Scientist: The target is the transcription termination factor NusB from Mycoplasma testudineum: MIYDIHMKNFIEGEIKYFKWQDARVKRYFVISVIYRYYLLEQQPTIQEIIDVYDPHENELKLIEFFFKTKSQLEKMIYPFLKNSWNWNSMLPILKSIIVYSILEIKLFKRHQIVISEALEISKSLLTEKEAKFVNAILDSFVKASETYVKQKSYS

The starting design is a 64-residue minibinder: SYLDEFFREFKEELEGKKLSKEEKEEEFIKFLKEFVEENGLEELFEEMKFIFYFTFRMLFLIPR

The predicted pose of the binder on its target:
Amino acid sequence: MIYDIHMKNFIEGEIKYFKWQDARVKRYFVISVIYRYYLLEQQPTIQEIIDVYDPHENELKLIEFFFKTKSQLEKMIYPFLKNSWNWNSMLPILKSIIVYSILEIKLFKRHQIVISEALEISKSLLTEKEAKFVNAILDSFVKASETYVKQKSYS
Amino acid sequence: SYLDEFFREFKEELEGKKLSKEEKEEEFIKFLKEFVEENGLEELFEEMKFIFYFTFRMLFLIPR
Repeated sequence: MIYDIHMKNFIEGEIKYFKWQDARVKRYFVISVIYRYYLLEQQPTIQEIIDVYDPHENELKLIEFFFKTKSQLEKMIYPFLKNSWNWNSMLPILKSIIVYSILEIKLFKRHQIVISEALEISKSLLTEKEAKFVNAILDSFVKASETYVKQKSYS
Repeated sequence: SYLDEFFREFKEELEGKKLSKEEKEEEFIKFLKEFVEENGLEELFEEMKFIFYFTFRMLFLIPR
């Protein structure tokens, strides 16, 4: 009981001290919004998200883009699934990490940083098999995107 | 994954209860502490506390 209150205040203090300077913490926030969607199949309003936490403009932009393009994002992932992976049966956290990472690659084009961060997050939250799967999907997605852009440049 | 397991179990713990936001936070911290100890996650939790806390707030403090 006493430790419970102390732990809550400690976590909130660390979030306020580091929250909007730390890229990993910002990624966790956006991933939590996507995770809610996959778990509940509901979309909160932007104001409801702001009431939970006051994120920076970039995180809100990512969240808005996710809800606007979620079907498109999922369709981009489907070709990279192996026979043994079914999107609808995959755990919400696994789907959330993949979708978030694809979103960040599309919007910010720093795919090596995104893949590296996605792998580190995956090692913390997923099994080894799942983490390798995330890395393989993102690597394949980036390589396919680079090939497509190169072909268009010659057209 | 531990995140999915935790929130499935925590949702079941709160099922049928009408709790204030403050009461939900108290239950979350209590349940999280027990979960971390039971699963030996003390070292890993230092890295993961933010995703657990953000997910709690997203799932249980936004009206359905």

Where do they meet?

Colleague: The binder's third helix lies along a largely helical, hydrophobic surface that includes target I15, V25, Y28, F29, Y35 and L125. Its first helix reaches target Y35 and I93, and its second reaches target M7. All structures and binding outcomes here are predicted, not measured.

Scientist: Is S1I, written S1→I, together with E46→K/F54→W an upgrade over the starting binder?

Colleague: No, it's a large predicted downgrade, so the starting design stays. Tryptophan keeps the contacts with target Y28, F29 and Y53 but loses I15 and V25, perhaps because its larger ring sits differently. Binder I1 gains a backbone hydrogen bond to target L125, and K46 ends a like-charge approach to target E14, yet neither rescues the combination.

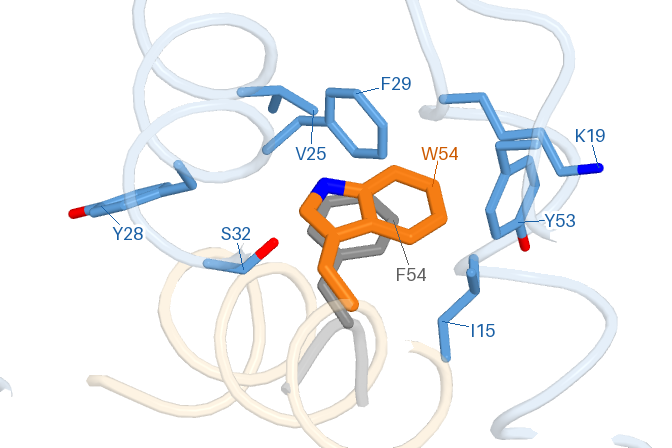
F54→W near target I15, V25, Y28 and F29, with the old side chain gray, the new one orange and target residues blue. The close-ups each come from a single predicted structure, whose polar contacts are dashed; a bond that most other predictions lack is treated as absent in the text.

Scientist: Is the effect of Y53→S/F54→K on affinity positive, negative or null?

Colleague: Strongly negative in the prediction, so both are dropped. Serine gives up the tyrosine's contacts with target I11 and I15 and its hydrogen bond to E12. Lysine loses target I15 and V25 and brings a charge among aromatic rings, which is probably costly.

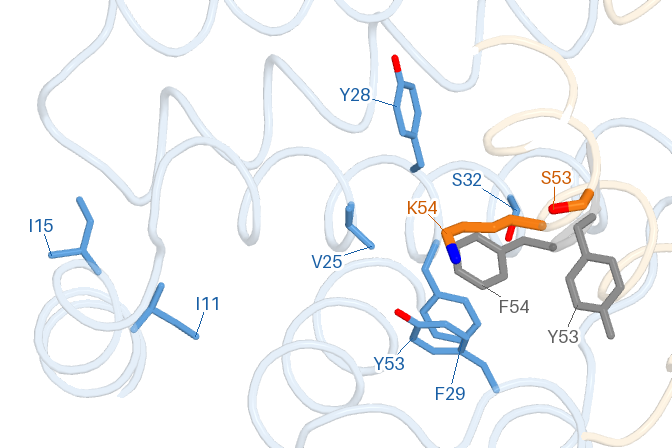
Y53→S/F54→K near target I11, I15, Y28 and F29.

Scientist: Does L44→F/E47→V make the binder bind better?

Colleague: No, it's predicted to bind far worse and is set aside. The candidate has no reliable placement on the target. Binder L44 has no stable contact beforehand and E47 only grazes target R24 and Y28, so the contacts don't explain this.

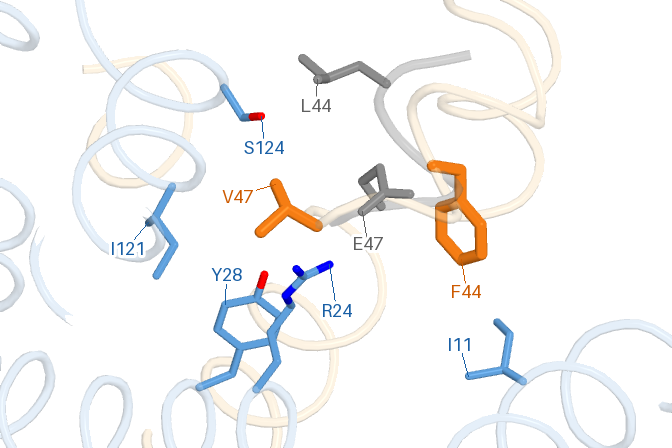
L44→F/E47→V near target R24, Y28 and S124.

Scientist: How would you rate K33→H/F54→L/L59→I?

Colleague: Most likely harmful to predicted binding, so we keep the starting design. Histidine loses target Y3, L54 exchanges target I15 and V25 for F18, and I59 exchanges target R36 and L40 for Y35. Binder K49 also loses its salt bridge to target E14. No single change can be blamed.

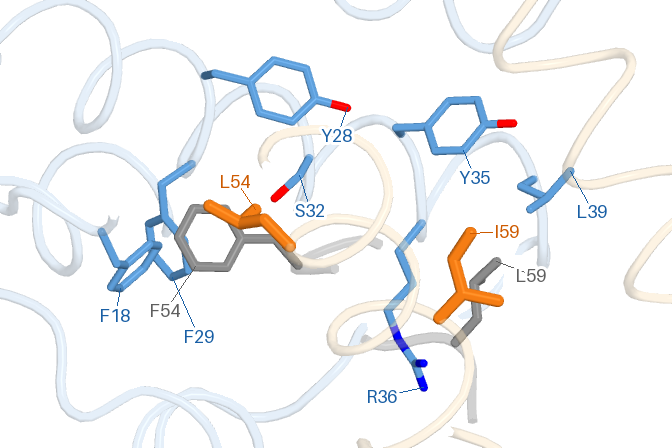
F54→L/L59→I near target F18, F29, Y35 and L39.

Scientist: Quick check on M58→G/R64→Q: gain, loss or wash?

Colleague: A predicted gain, and this becomes the best design so far. Glycine surrenders methionine's packing against target F29, S32, V33 and V52, but keeps the backbone hydrogen bond to R36 and adds one to target Y53, as does binder F54. Removing the side chain may let the helix settle closer. Binder Q64 also finds target L40, where arginine only brushes Q42, so either change could contribute.

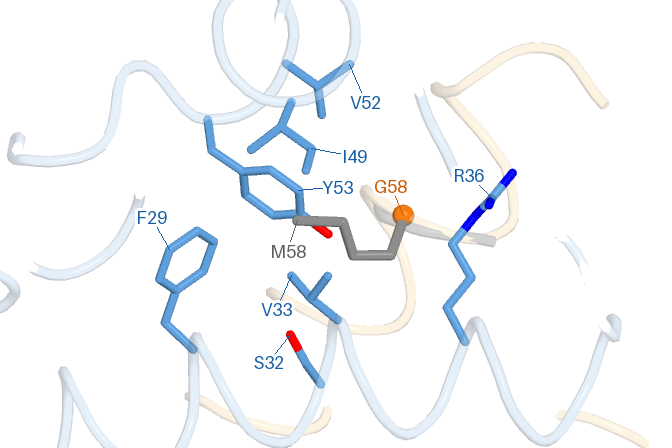
M58→G near target F29, R36, V52 and Y53.

Scientist: Is E26→K/F50→S an upgrade over the best design so far?

Colleague: No, it's a sideways move in the prediction and isn't kept. Binder position 26 makes no lasting contact with either charge. Serine touches target F18 in place of the ring's E14, I15 and V25, so that ring seems dispensable here.

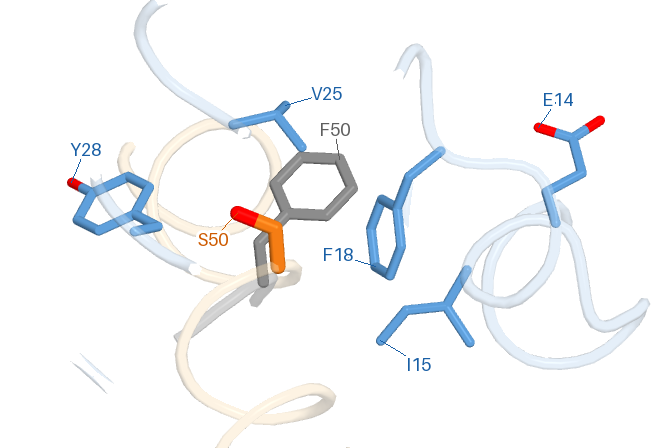
F50→S near target E14, I15, F18 and V25.

Scientist: What effect does L3→F/I51→L have on affinity?

Colleague: A positive one, as modelled, and both carry forward. Binder F3 retains target Y35 and I93 and extends to L125. Binder L51 keeps target Y28 and swaps L125 for I31 and S32. The larger ring and differently branched leucine may fill this hydrophobic patch better, though their contributions can't be separated.

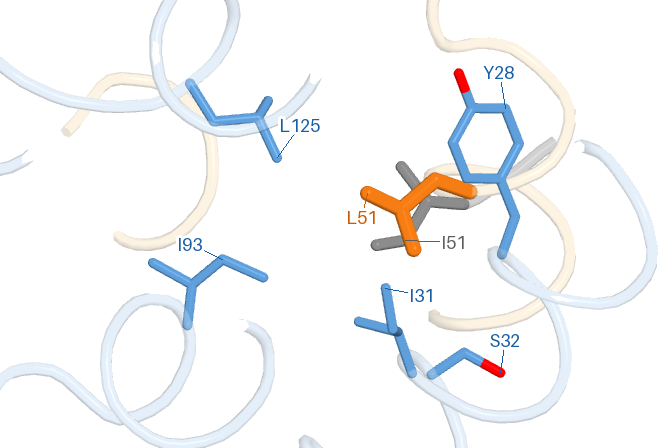
I51→L near target Y28, I31, S32 and L125.

Scientist: Does K33→E/M48→Y/L59→I improve binding?

Colleague: Yes, predicted binding goes up, making this the best design so far. Tyrosine keeps methionine's contacts with target Y28, S124 and L125, adds I121 and hydrogen-bonds to S124, plausibly suiting a greasy patch with a polar edge. Binder E33 hydrogen-bonds to the backbone of target M7, where lysine only skims Y3 and D4. Binder I59 trades target L40 for Y35. Since L59→I also appears in an earlier losing candidate, its own value is unclear.

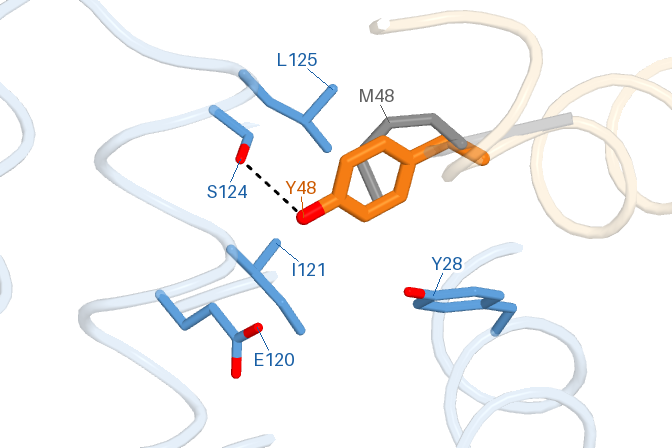
M48→Y near target Y28, I121, S124 and L125.

Scientist: How do you rate Y53→N/F54→L?

Colleague: Most likely neutral for predicted binding, so neither is adopted. Asparagine still meets target F10, I11 and I15. Leucine loses target F18 and V25 but holds I15, Y28, F29 and Y53, backbone hydrogen bond included. Apparently neither position strictly needs a ring.

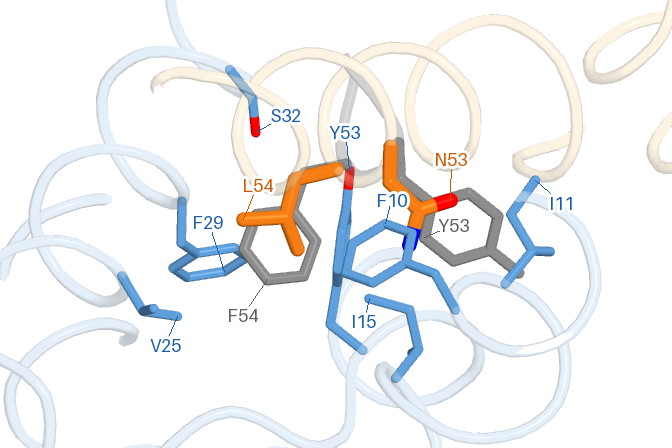
Y53→N/F54→L near target F10, I11, I15 and F29.

Scientist: And F50→I/Y53→E: gain, loss or wash?

Colleague: A predicted wash, leaving the best design so far unchanged. Isoleucine touches only target E14 and Y28, giving up F10, I15, F18 and V25, while glutamate retains just I15. Binder K49's salt bridge disappears too. These contacts seem to matter less than their extent suggests.

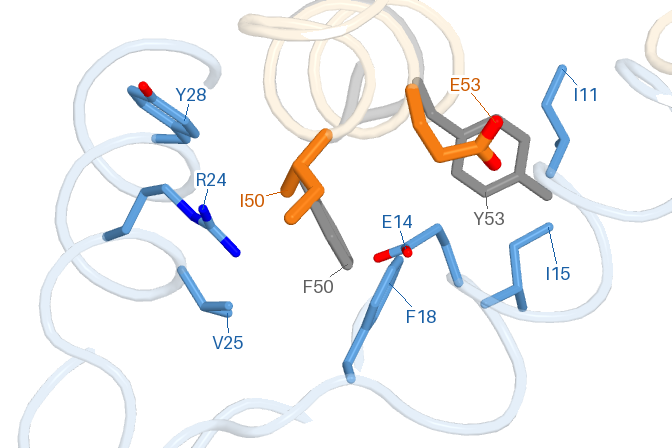
F50→I/Y53→E near target E14, I15, F18 and Y28.

Scientist: Is Y48→L/K49→Y an upgrade?

Colleague: No, it's a predicted downgrade and is discarded. Leucine keeps target Y28 and L125 but loses I121 and the hydrogen bond to S124. Binder Y49 stays against target F10 but can't form lysine's salt bridge with E14. That bridge is also missing in neutral candidates, so its loss alone is an unlikely explanation.

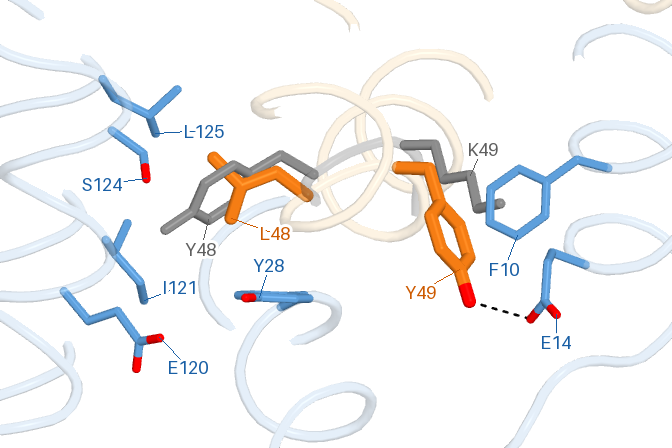
Y48→L/K49→Y near target F10, E14, Y28 and S124.

Scientist: Is Y48→M/T55→A/L61→F positive, negative or null for affinity?

Colleague: Null in the prediction, so we stay put. Methionine also loses target I121 and S124, but binder E47 picks up a hydrogen bond to that serine. Alanine loosens the contact with target Y35, while binder F61 rests more fully on target V52 than leucine does. The gains may offset the losses.

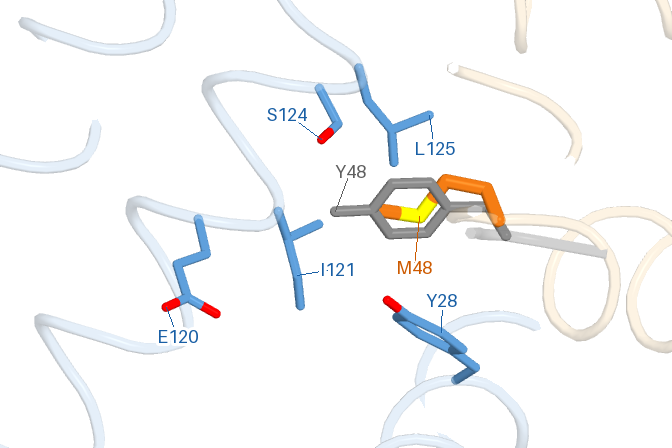
Y48→M near target Y28, I121, S124 and L125.

Scientist: Does V36→A/F50→H/I62→G help binding?

Colleague: No, predicted binding is far worse, with no dependable arrangement of the complex, and none is kept. The changes shrink the side chain facing target I5, put a polar ring near I15 and V25, and remove the one against R36, P44, E48 and V52. Binder position 50 tolerates serine and isoleucine, so suspicion leans toward the two truncations, though histidine isn't cleared.

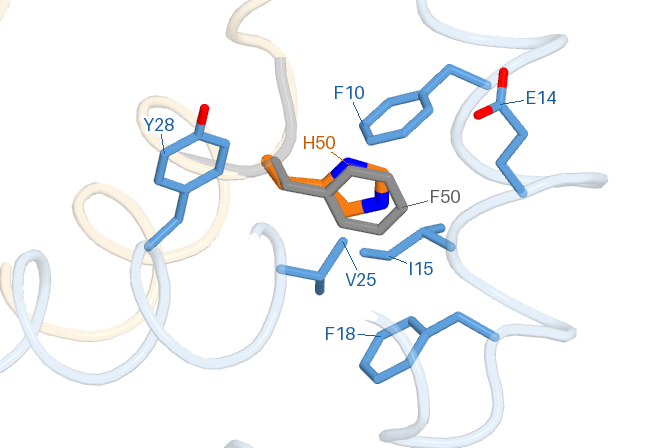
F50→H laid onto the earlier design's pose, near target F10, E14, I15 and V25.

Scientist: What's your rating of E33→S/F54→Y?

Colleague: Probably neutral for modelled binding, and not carried forward. Serine replaces the hydrogen bond to target M7 with one to D4 and also touches Y3. Tyrosine loses target I15, F18 and Y28 but keeps V25, F29 and the backbone bond to Y53. New binder contacts with target Y3 and H6 may compensate.

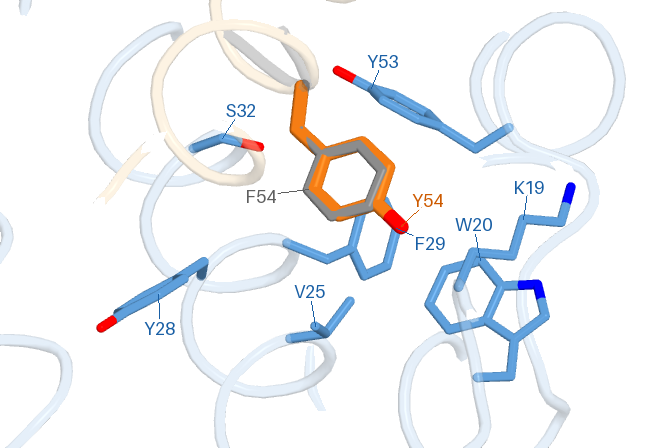
E33→S's companion change, F54→Y, near target V25, Y28, F29 and Y53.

Scientist: Gain, loss or wash for F7→I/F45→L?

Colleague: A wash, as computed, so the phenylalanines stay. Binder I7 still lies against target Y35, and L45 against target I5 and M7. Smaller hydrophobic side chains seem to do the same job.

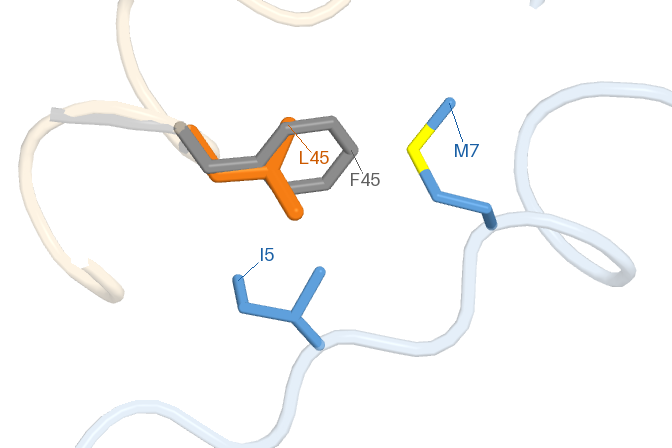
F45→L near target I5 and M7.

Scientist: Is E47→R/L51→K/R57→A an upgrade?

Colleague: No, it's a large predicted downgrade and is rejected, with no trustworthy binding pose. Arginine could in principle relieve the like-charge pairing with target E120. But lysine would put a charge where leucine nestles against target Y28, I31 and S32, and alanine removes the side chain that hydrogen-bonds to target V52's backbone. Burying that charge is one plausible cause.

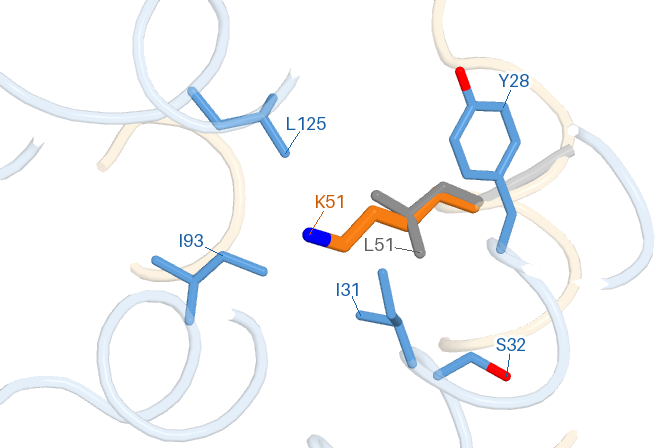
L51→K laid onto the earlier design's pose, near target Y28, I31 and S32.

Scientist: Which way does S1→V/L51→Y move affinity?

Colleague: The predicted effect is strongly negative, so neither stays. Tyrosine adds target I93 and L125 to leucine's contacts, but valine loses serine's hydrogen bond to the L125 backbone. Binder D4 also loses its bond to the backbone of target I93. The bulky ring may crowd the site and displace the binder's first helix, despite touching more of the target.

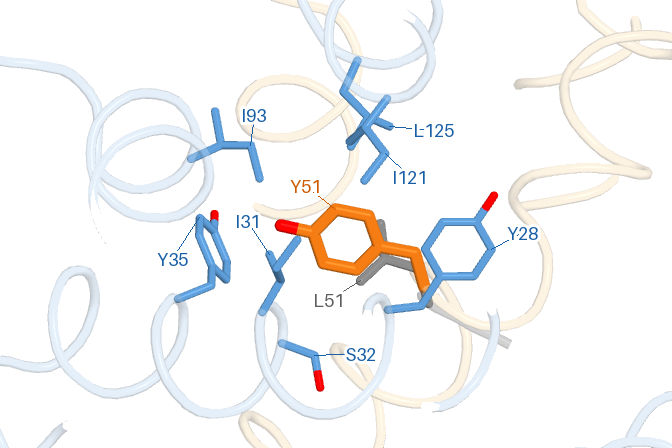
L51→Y near target Y28, I31, I93 and L125.

Scientist: Does I62→W/Q64→A make it bind better?

Colleague: No, it's expected to bind worse, and both are dropped. Tryptophan keeps isoleucine's contacts and adds target I49, while alanine loses target L40 and Q42. Binder F54 also slips off target Y28, and I59 off target Y35, suggesting that the larger ring or the lost glutamine disturbs the helix's seating.

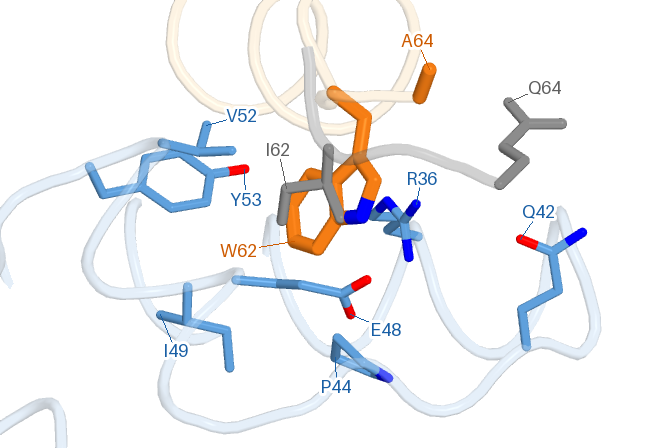
I62→W/Q64→A near target R36, Q42, P44, I49 and V52.

Scientist: Which design is best overall?

Colleague: The one carrying L3→F/K33→E/M48→Y/I51→L/M58→G/L59→I/R64→Q. It has a confidently modelled interface and is predicted to bind far better than the starting design: SYFDEFFREFKEELEGKKLSKEEKEEEFIKFLEEFVEENGLEELFEEYKFLFYFTFRGIFLIPQ

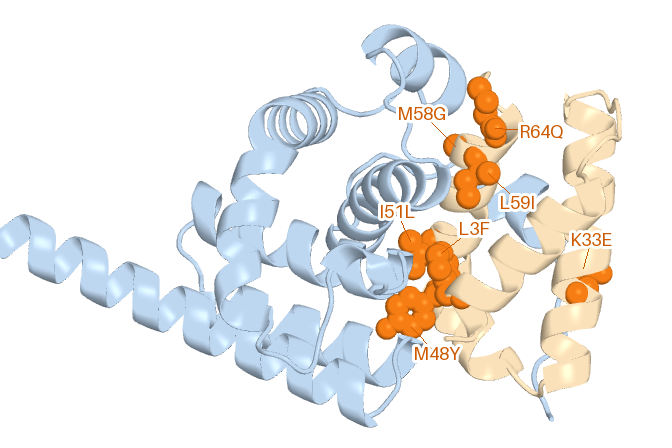
The final complex, with the target pale blue, the binder pale orange and side chains that differ from the start as orange spheres.

Scientist: So what does this target want from a binder?

Colleague: The predictions favor a closely seated third helix with hydrophobic side chains of fitting size, although the changes come in groups and individual preferences remain inferences. On the binder, that means leucine at 51 against target Y28 and I31, and phenylalanine at 54 against target F29 and Y53, with leucine or tyrosine tolerated there in some combinations. Tyrosine at 48 suits target I121, S124 and L125, though methionine can serve.

They also favor glycine at binder 58, with backbone hydrogen bonds to target R36 and Y53, followed by isoleucine at 62 and glutamine at 64. Near target Y35, I93 and L125, the best design uses hydrophobic F3 and hydrogen bonds from S1 and D4. Binder positions 50 and 53 accept several substitutions, while 7 and 45 accept smaller hydrophobic residues.

The predictions argue against lysine at binder 51 or 54, tyrosine at 51, tryptophan at 54 or 62, stripping the side chains at 36 and 62 together, and pairing F44 with V47. They favor fit over sheer bulk, since a side chain that reaches more of this target can still belong to a worse design.